Side-chain swaps in an antibody Fv modelled against a bacterial DUF5678 domain-containing protein

The binder covered a surface of the DUF5678 domain-containing protein where helices flank short strands, mixing hydrophobic side chains with polar and charged ones. All structures and outcomes here were computed, not measured, and real binding may differ.

Target sequence: MKLPTTNEEMEAIYNRYVKPLEGQYWGKFVAVCLDGRVLLGDDELQLFQEALHQFGSGNFVMMRVGLKAVGKIR

Starting Fv: VH: QVQLVQSGAEVKKPGSSVKVSCKASGGSFSDYAISWVRQAPGQGLEWMGRIIPILGNTNYAQKFQGRVTITADKSTSTAYMELSSLRSEDTAVYYCARSLGSDNYILLDLAMGVWGQGTAVTVSS VL: DIQMTQSPSSLSASVGDRVTITCRASQSIGSRLSWYQQKPGKAPKLLIYAASSLQSGVPSRFSGSGSGTDFTLTITSLQPEDFATYYCQQYYGFPWTFGQGTKVEIK

Predicted complex (target, then binder):
Amino acid sequence: MKLPTTNEEMEAIYNRYVKPLEGQYWGKFVAVCLDGRVLLGDDELQLFQEALHQFGSGNFVMMRVGLKAVGKIR
Amino acid sequence: QVQLVQSGAEVKKPGSSVKVSCKASGGSFSDYAISWVRQAPGQGLEWMGRIIPILGNTNYAQKFQGRVTITADKSTSTAYMELSSLRSEDTAVYYCARSLGSDNYILLDLAMGVWGQGTAVTVSS
Amino acid sequence: DIQMTQSPSSLSASVGDRVTITCRASQSIGSRLSWYQQKPGKAPKLLIYAASSLQSGVPSRFSGSGSGTDFTLTITSLQPEDFATYYCQQYYGFPWTFGQGTKVEIK
Repeated sequence: MKLPTTNEEMEAIYNRYVKPLEGQYWGKFVAVCLDGRVLLGDDELQLFQEALHQFGSGNFVMMRVGLKAVGKIR
Repeated sequence: QVQLVQSGAEVKKPGSSVKVSCKASGGSFSDYAISWVRQAPGQGLEWMGRIIPILGNTNYAQKFQGRVTITADKSTSTAYMELSSLRSEDTAVYYCARSLGSDNYILLDLAMGVWGQGTAVTVSS
Repeated sequence: DIQMTQSPSSLSASVGDRVTITCRASQSIGSRLSWYQQKPGKAPKLLIYAASSLQSGVPSRFSGSGSGTDFTLTITSLQPEDFATYYCQQYYGFPWTFGQGTKVEIK
């Protein structure tokens, strides 16, 4: 997949990779790689640094389980 | 202590499909990567793909793209690998494997710590 | 794809010998490298993960080292039960790939 540029694309990524985690990992930070790999963590900065290391700059999006704005186009 | 138990050996005709099961017991399943790895007689190990059951997401080796489907049933802690359009060169032992776990940053895609016993699939006319 | 090349393809050694197997990645994989042991008719068994971390239950005579592209598995005192084929495998990027294997035979 490619980096999202619309709210619809971001919501699609959330629904596919993050929404399934809501029951078990609510509140965790998540990095979703463009190749479908996923990392989770409790500390946003530490997770971002690890995602840079593993996935490389420009190859992932950062989200939080349960905190995606619903019903908004951005 | 998790164990992976696979379905029994199969003999198939060319052009048919096979579906191998991999049931996890005694440990966690849904938030670990489940990989499928095959080994033809006298040959090395070949990774086919993996699924993360809680996400339902898959990655396949390009060689198998279009012929392999990996699925999981969280309620039964069972992963499945289906390989279609079988050929004689698909004769192999097929293994499932569950990744190691991590509590820190990494949910999923780690080294394969637990392996099933293997399922022999023979493709012959 | 990241190619993993093992050396040697096979070796013969005596009980008590120090055995070294190397694995080279076609690009840097950091430390995301595992080693597996496989005996005839059996599933592979994880020995080393993260290049140098020993899996629980694996004898301490096994060790791993390296990072980036060059990795080594060492058996410091070969035992009769170490007769097997050894595989390295990268889990840095998809598709995951194995080395071709190194067969260790006991003289």

Heavy- and light-chain residues carry the prefixes H: and L:, and unprefixed residues belong to the target. Numbering is sequential along each chain rather than following an antibody scheme. Each round was built on and compared with the reference, the best design up to that point.

Initially, H:Ile54, H:Leu55 and H:Asn57 of CDR-H2 covered a patch formed by Tyr17, Pro20, Leu21 and Val38. H:Tyr105 of CDR-H3 lay against Gln46, Leu47 and Glu50, while CDR-L3 met Arg37.

In round 1, H:Asn57Leu + H:Tyr105Phe + L:Arg32Ser + L:Tyr92Leu ranked far lower. H:Asn57 had rested on Tyr17 and hydrogen-bonded to the Gly36 backbone, L:Arg32 had leaned on Gln54, and the L:Tyr92 backbone had bonded to Arg37. Leucine cannot make asparagine's side-chain bonds, but the variant could not be placed reliably and no single swap could be blamed.

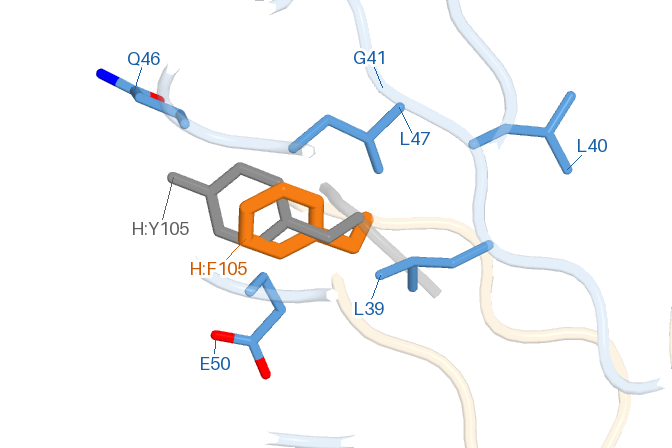
H:Tyr105Phe beside Gln46, Leu47 and Glu50, with the old side chain gray, the new one orange and target residues blue. Throughout, dashed lines are the polar contacts of just the one model drawn; some don't hold up in repeat predictions, and the text doesn't count them.

Round 2 introduced H:Tyr105Val + H:Leu107Val, and predicted affinity fell sharply. The binding mode became uncertain. H:Leu107 had made no steady contact, whereas H:Tyr105 had spanned Gln46, Leu47 and Glu50, a stretch that valine may be too short to cover.

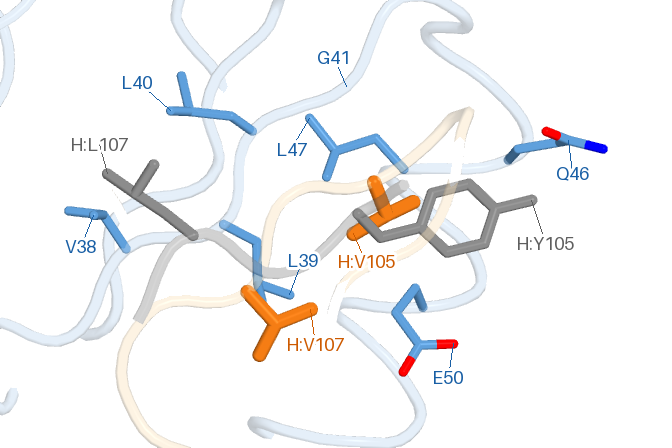
H:Tyr105Val + H:Leu107Val with Val38, Leu39, Gln46, Leu47 and Glu50.

H:Asp31Asn + H:Tyr105Phe, in round 3, was predicted to weaken binding greatly and gave no dependable placement. H:Asp31 of CDR-H1 had hydrogen-bonded to Tyr25. A neutral amide generally accepts such a bond less strongly than a carboxylate, although that cost was not separated from the loss of the H:Tyr105 hydroxyl.

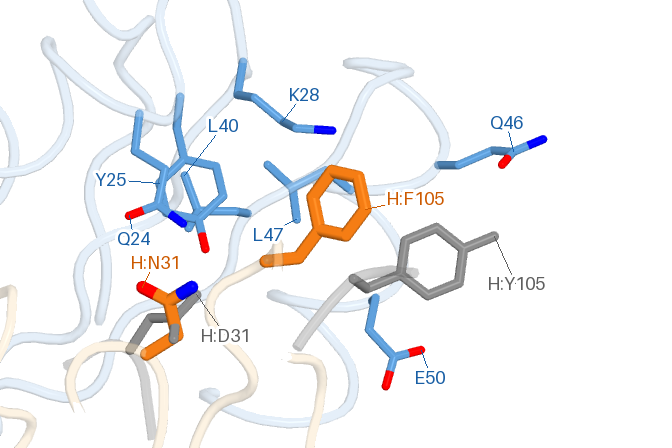
H:Asp31Asn + H:Tyr105Phe, overlaid on the earlier pose, near Tyr25, Gln46 and Glu50.

Round 4 tested H:Ile106Pro alone, which ranked lower. The isoleucine had only grazed Leu39 and Leu40, and the variant's position was unresolved. Proline restricts the backbone, which may not have suited the loop in this reference.

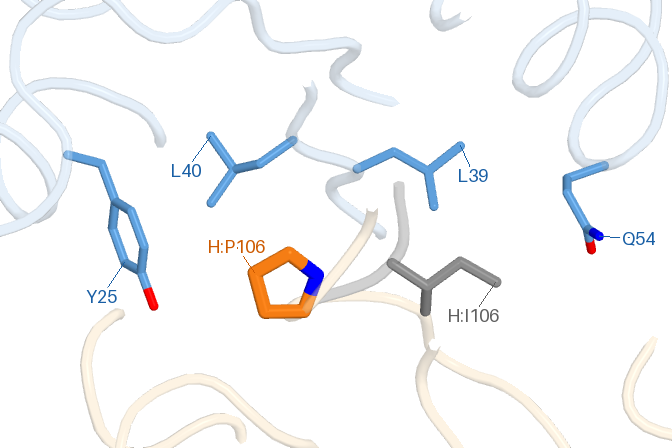
H:Ile106Pro near Tyr25, Leu39 and Leu40.

With H:Asp31His + L:Tyr92Trp in round 5, predicted affinity was much lower and the docking was unreliable. Histidine replaced the carboxylate that had bonded to Tyr25. L:Tyr92 had held Arg37 through its backbone, so any harm from tryptophan presumably came indirectly, through its bulk.

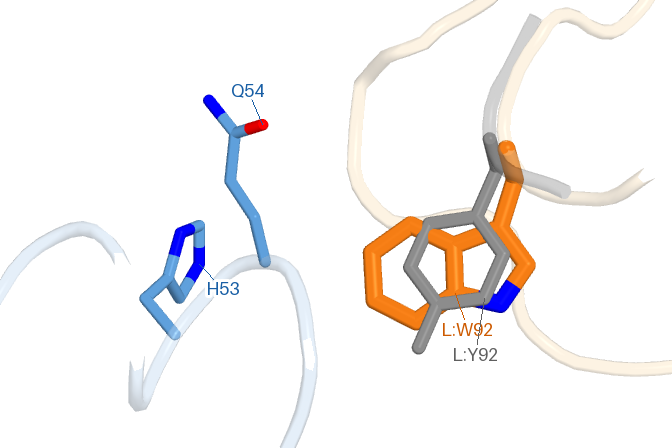
L:Tyr92Trp, overlaid on the earlier pose, beside His53 and Gln54.

The single swap of round 6, L:Tyr91Phe, was expected to reduce affinity. It removed only a hydroxyl from a residue with no steady target contact, yet left the complex poorly defined. The contacts did not explain this.

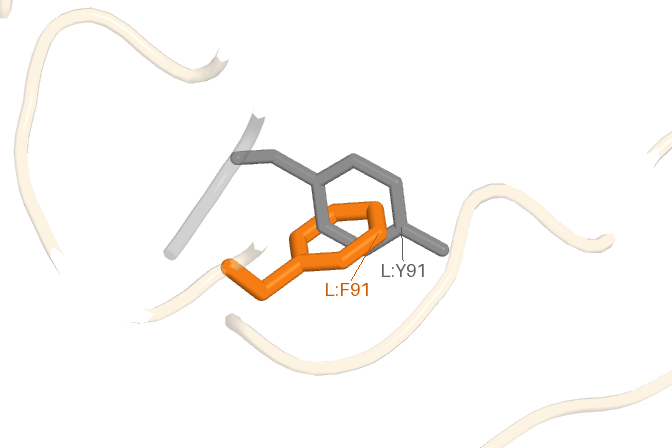
L:Tyr91Phe, with no target residue close enough to draw.

Round 7 combined H:Leu107Tyr + H:Leu108Ile + H:Asp109Glu + L:Arg32Lys and ranked far lower. H:Leu108 had brushed Val38, H:Asp109 had brushed Arg37, and L:Arg32 had rested on Gln54. No trustworthy pose emerged. Although mostly conservative, the swaps altered the size or branching of consecutive CDR-H3 residues, possibly disturbing the loop.

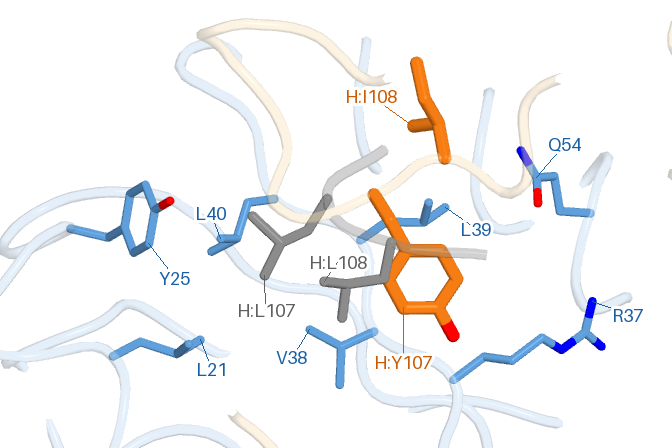
H:Leu107Tyr + H:Leu108Ile near Leu21, Val38, Leu39 and Leu40.

In round 8, H:Asn104Asp + L:Arg32Asn + L:Tyr92Phe + L:Phe94Lys lowered predicted affinity steeply, with no clear placement. H:Asn104 had lacked a steady partner, but the light-chain residues had engaged Gln54 and Arg37. Lysine brought a positive charge where L:Phe94 had lain against Arg37, making repulsion one plausible contributor.

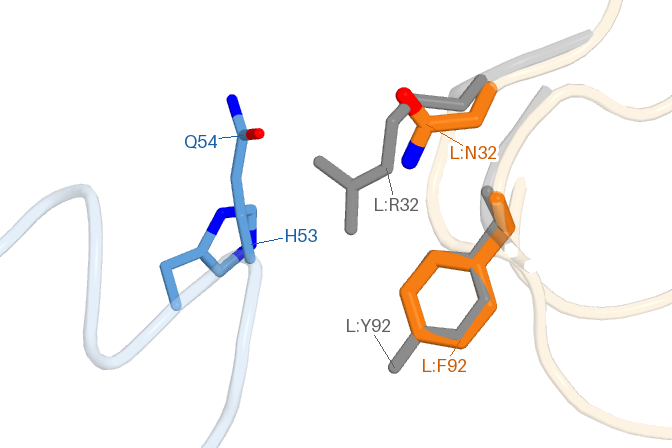
L:Arg32Asn + L:Tyr92Phe, overlaid on the earlier pose, near His53 and Gln54.

H:Asp31Pro + H:Leu55Met + H:Ile106Ser + H:Asp109Asn ranked much lower in round 9 and could not be positioned with confidence. Proline offered no partner for Tyr25, and flexible methionine may have fitted Tyr17, Pro20, Leu21 and Val38 less snugly than leucine. The other two positions had made only marginal contact.

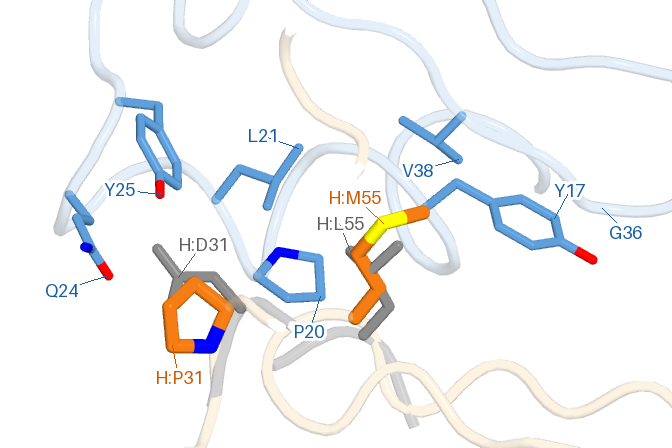
H:Asp31Pro + H:Leu55Met, overlaid on the earlier pose, with Tyr17, Pro20, Leu21, Tyr25 and Val38.

Round 10 made H:Gly56Asp + H:Asn57Val + H:Tyr105Phe + L:Arg32Thr, and predicted affinity rose. Position H:56, previously unengaged, bonded to Arg16 through its backbone. H:Val57 stayed on Tyr17 without the bond to Gly36, and L:Thr32 only skimmed Gln54. H:Phe105 kept the tyrosine's contacts and added Leu39, while H:Leu107 settled on Val38 and H:Leu108 on Leu39 and Gln54. Closer hydrophobic packing along the strand may have helped, but H:Tyr105Phe had also appeared in two lower-ranked variants and could not take the credit alone. This design became the reference.

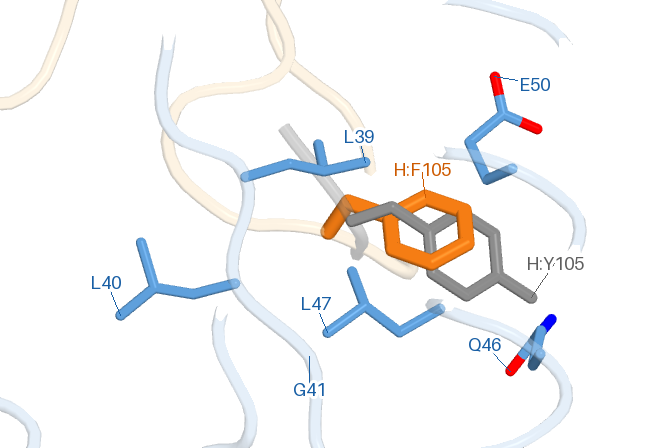
H:Tyr105Phe among Leu39, Gln46, Leu47 and Glu50.

L:Phe94Asp, alone in round 11, was predicted to weaken binding severely. The ring had lain across Asp35 and Arg37, and without it the pose was indeterminate. Aspartate might in principle pair with Arg37, but it gave up a broad flat surface and put like charge near Asp35. Together with round 8, this suggested that the site preferred a ring to either charge.

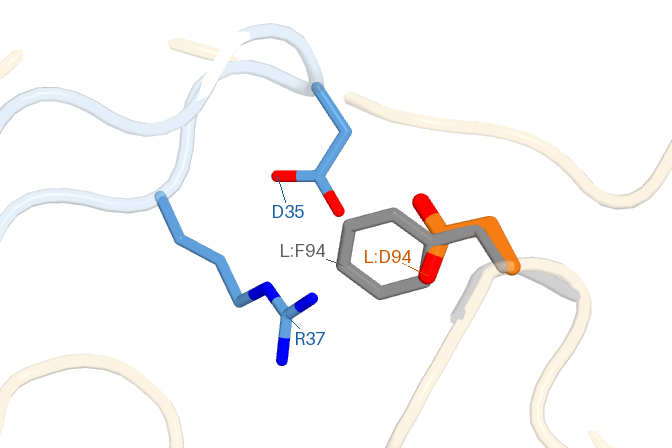
L:Phe94Asp, overlaid on the earlier pose, beside Asp35 and Arg37.

In round 12, H:Asn104Lys + H:Ile106Pro + L:Tyr92Arg ranked far higher. The long lysine hydrogen-bonded to Gln46, which asparagine had scarcely reached. H:Pro106 preserved the Tyr25 contact and the backbone-to-backbone bond with Leu40 that isoleucine made in the reference, and also nestled against Leu40. L:Arg92 retained the backbone bond to Arg37 and added one to the His53 backbone. Elsewhere, H:Asp31 gained a bond to Gln24 and H:Leu107 reached Leu21. Given round 4, proline's effect either depended on its surroundings or was outweighed by the other swaps. All three were carried forward.

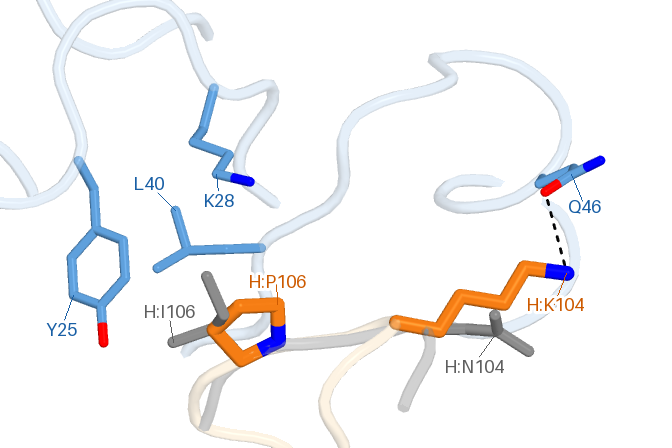
H:Asn104Lys + H:Ile106Pro with Tyr25, Leu40 and Gln46.

Predicted affinity dropped markedly with H:Leu55Asp + H:Val57Pro + H:Leu108Tyr in round 13, and no settled pose remained. H:Leu55 had covered Pro20, Leu21 and Val38, a nonpolar patch likely to disfavor a carboxylate. Proline could also have bent CDR-H2 at Tyr17 and Gly36, and tyrosine could have crowded Leu39 and Gln54.

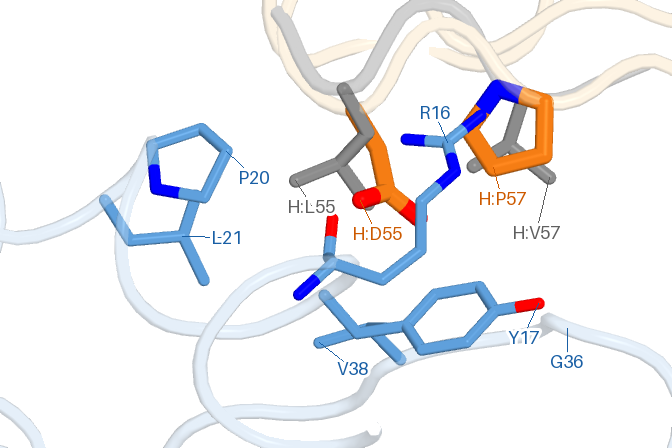
H:Leu55Asp + H:Val57Pro, overlaid on the earlier pose, near Tyr17, Pro20, Leu21 and Val38.

Round 14, H:Phe105Tyr + H:Leu107Ser + H:Asp109Tyr, was expected to reduce affinity greatly and left the binding mode in doubt. It restored the hydroxyl at H:105 and enlarged a residue that had only brushed Arg37. Perhaps more important, small polar serine could hardly fill the space H:Leu107 had occupied among Leu21, Val38 and Leu40.

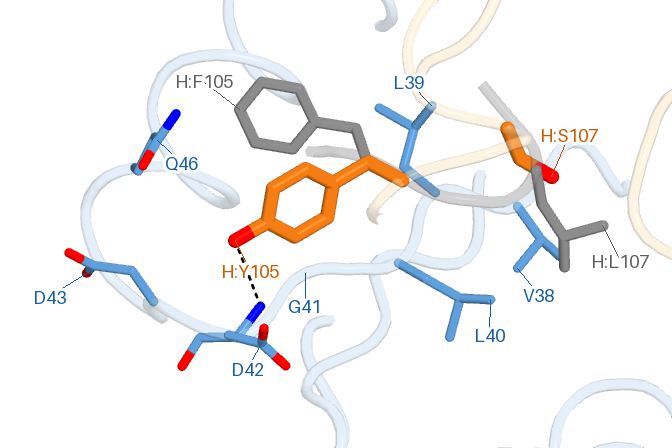
H:Phe105Tyr + H:Leu107Ser near Val38, Leu39, Leu40 and Gln46.

For L:Ser31Asn + L:Tyr91Phe in round 15, predicted affinity was higher. Serine had hardly reached His53, whereas the longer asparagine rested against it and formed a hydrogen bond. L:Phe91 kept the backbone bond to Arg37 that tyrosine made in the reference. The new contact and round 6 both pointed toward asparagine as the contributor, although it was not tested alone. Both swaps entered the reference.

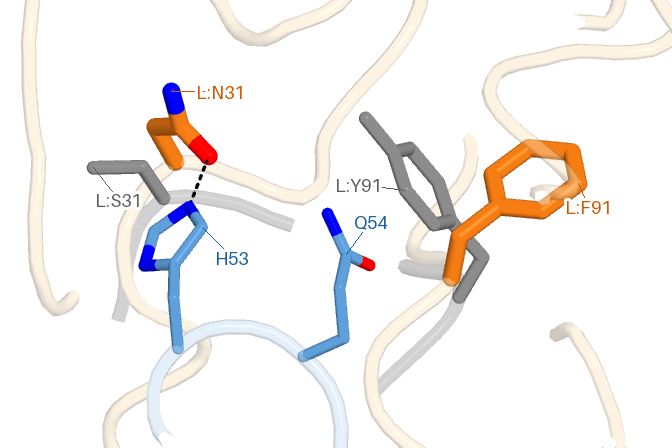
L:Ser31Asn + L:Tyr91Phe with His53 and Gln54.

Round 16 brought H:Leu108Gly + L:Thr32Asp + L:Phe94Leu + L:Trp96Phe, which ranked far lower. The binder shifted, with H:Gly108 marginally contacting Met10, L:Asp32 meeting Asn7, and L:Leu94 and, faintly, L:Phe96 touching Thr6. The bonds from H:Asp31 to Gln24 and from L:Phe91 to Arg37 disappeared. Shrinking the side chains that had faced Leu39, Gln54, Asp35 and Arg37 probably undermined the original placement.

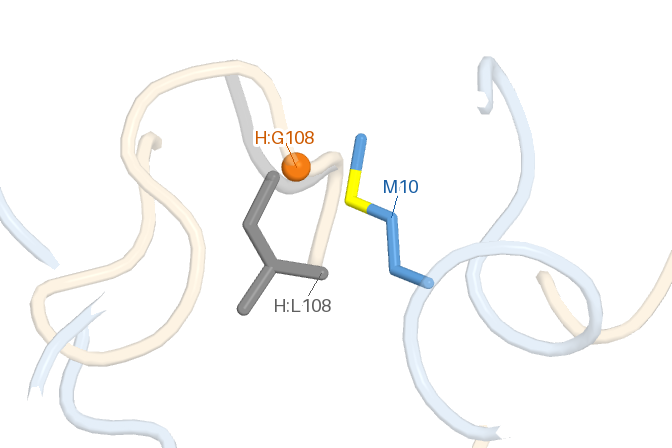
H:Leu108Gly near Met10, with the old binder overlaid on the new pose.

In round 17, H:Ala33Ser was predicted to strengthen binding and was retained. Neither residue made steady contact with the target, so the interface offered no explanation. The added hydroxyl may have acted indirectly on neighboring loops.

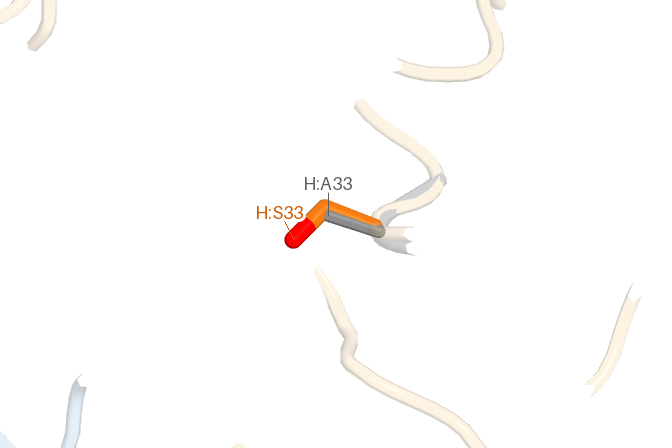
H:Ala33Ser, with no target residue near enough to draw.

H:Val57Ala + H:Leu107Arg, in round 18, sent predicted affinity far lower and yielded no credible pose. Alanine offered less surface than valine to Tyr17 and Gly36. Arginine placed a long, charged side chain where leucine had met Leu21, Val38 and Leu40, probably a poor match for those hydrophobic residues.

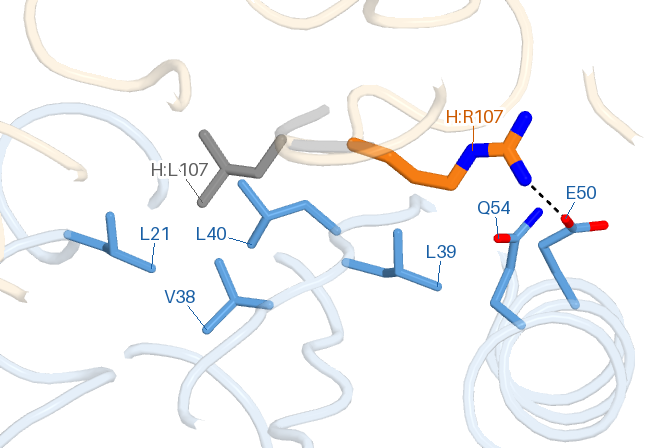
H:Leu107Arg near Leu21, Val38, Leu39 and Leu40.

The best design was that of round 17, which accumulated the swaps of rounds 10, 12, 15 and 17. It ranked far higher than the starting Fv and had a confidently modelled interface.

Final Fv: VH: QVQLVQSGAEVKKPGSSVKVSCKASGGSFSDYSISWVRQAPGQGLEWMGRIIPILDVTNYAQKFQGRVTITADKSTSTAYMELSSLRSEDTAVYYCARSLGSDKFPLLDLAMGVWGQGTAVTVSS VL: DIQMTQSPSSLSASVGDRVTITCRASQSIGNTLSWYQQKPGKAPKLLIYAASSLQSGVPSRFSGSGSGTDFTLTITSLQPEDFATYYCQQFRGFPWTFGQGTKVEIK

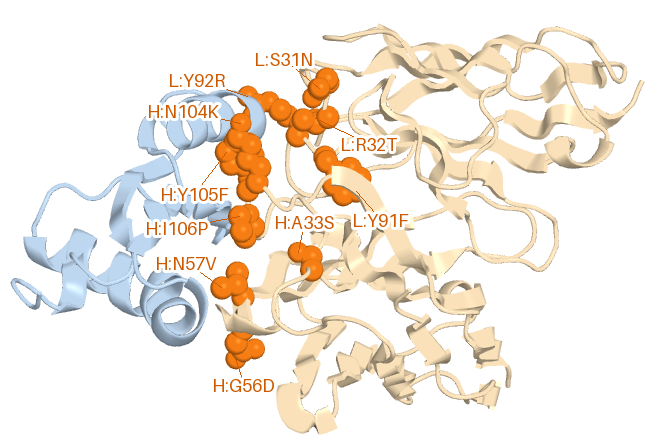
The final complex, with the target pale blue, the binder pale orange and side chains differing from the start as orange spheres.

Overall, the predictions favored a hydrophobic center. H:Ile54, H:Leu55 and H:Val57 covered the patch around Tyr17, Pro20 and Leu21. H:Leu107 and H:Leu108 met Val38, Leu39 and Leu40, H:Pro106 bonded backbone to backbone with Leu40, and an aromatic ring at H:105 spanned Gln46, Leu47 and Glu50. Arg37 was best served by phenylalanine at L:94 and backbone bonds from L:91 and L:92.

Around this center, the predictions favored polar side chains long enough to reach a partner: H:Asp31 for Gln24 and Tyr25, H:Lys104 for Gln46, L:Asn31 for His53, and L:Arg92 for the backbone at His53 or, in the best design, Gln54. H:Asn59 bonded to the Asp35 backbone, and the backbones of H:Leu55 and H:Asp56 held Arg16.

The predictions disfavored charged or small polar residues at H:55 and H:107, shrinking H:105 or H:108, replacing H:Asp31 and, most directly, exchanging L:Phe94 for aspartate. Most of these preferences were inferred from combined swaps, and H:Ile106Pro and L:Tyr91Phe showed that a swap ranking lower alone could still belong to a higher-ranking design.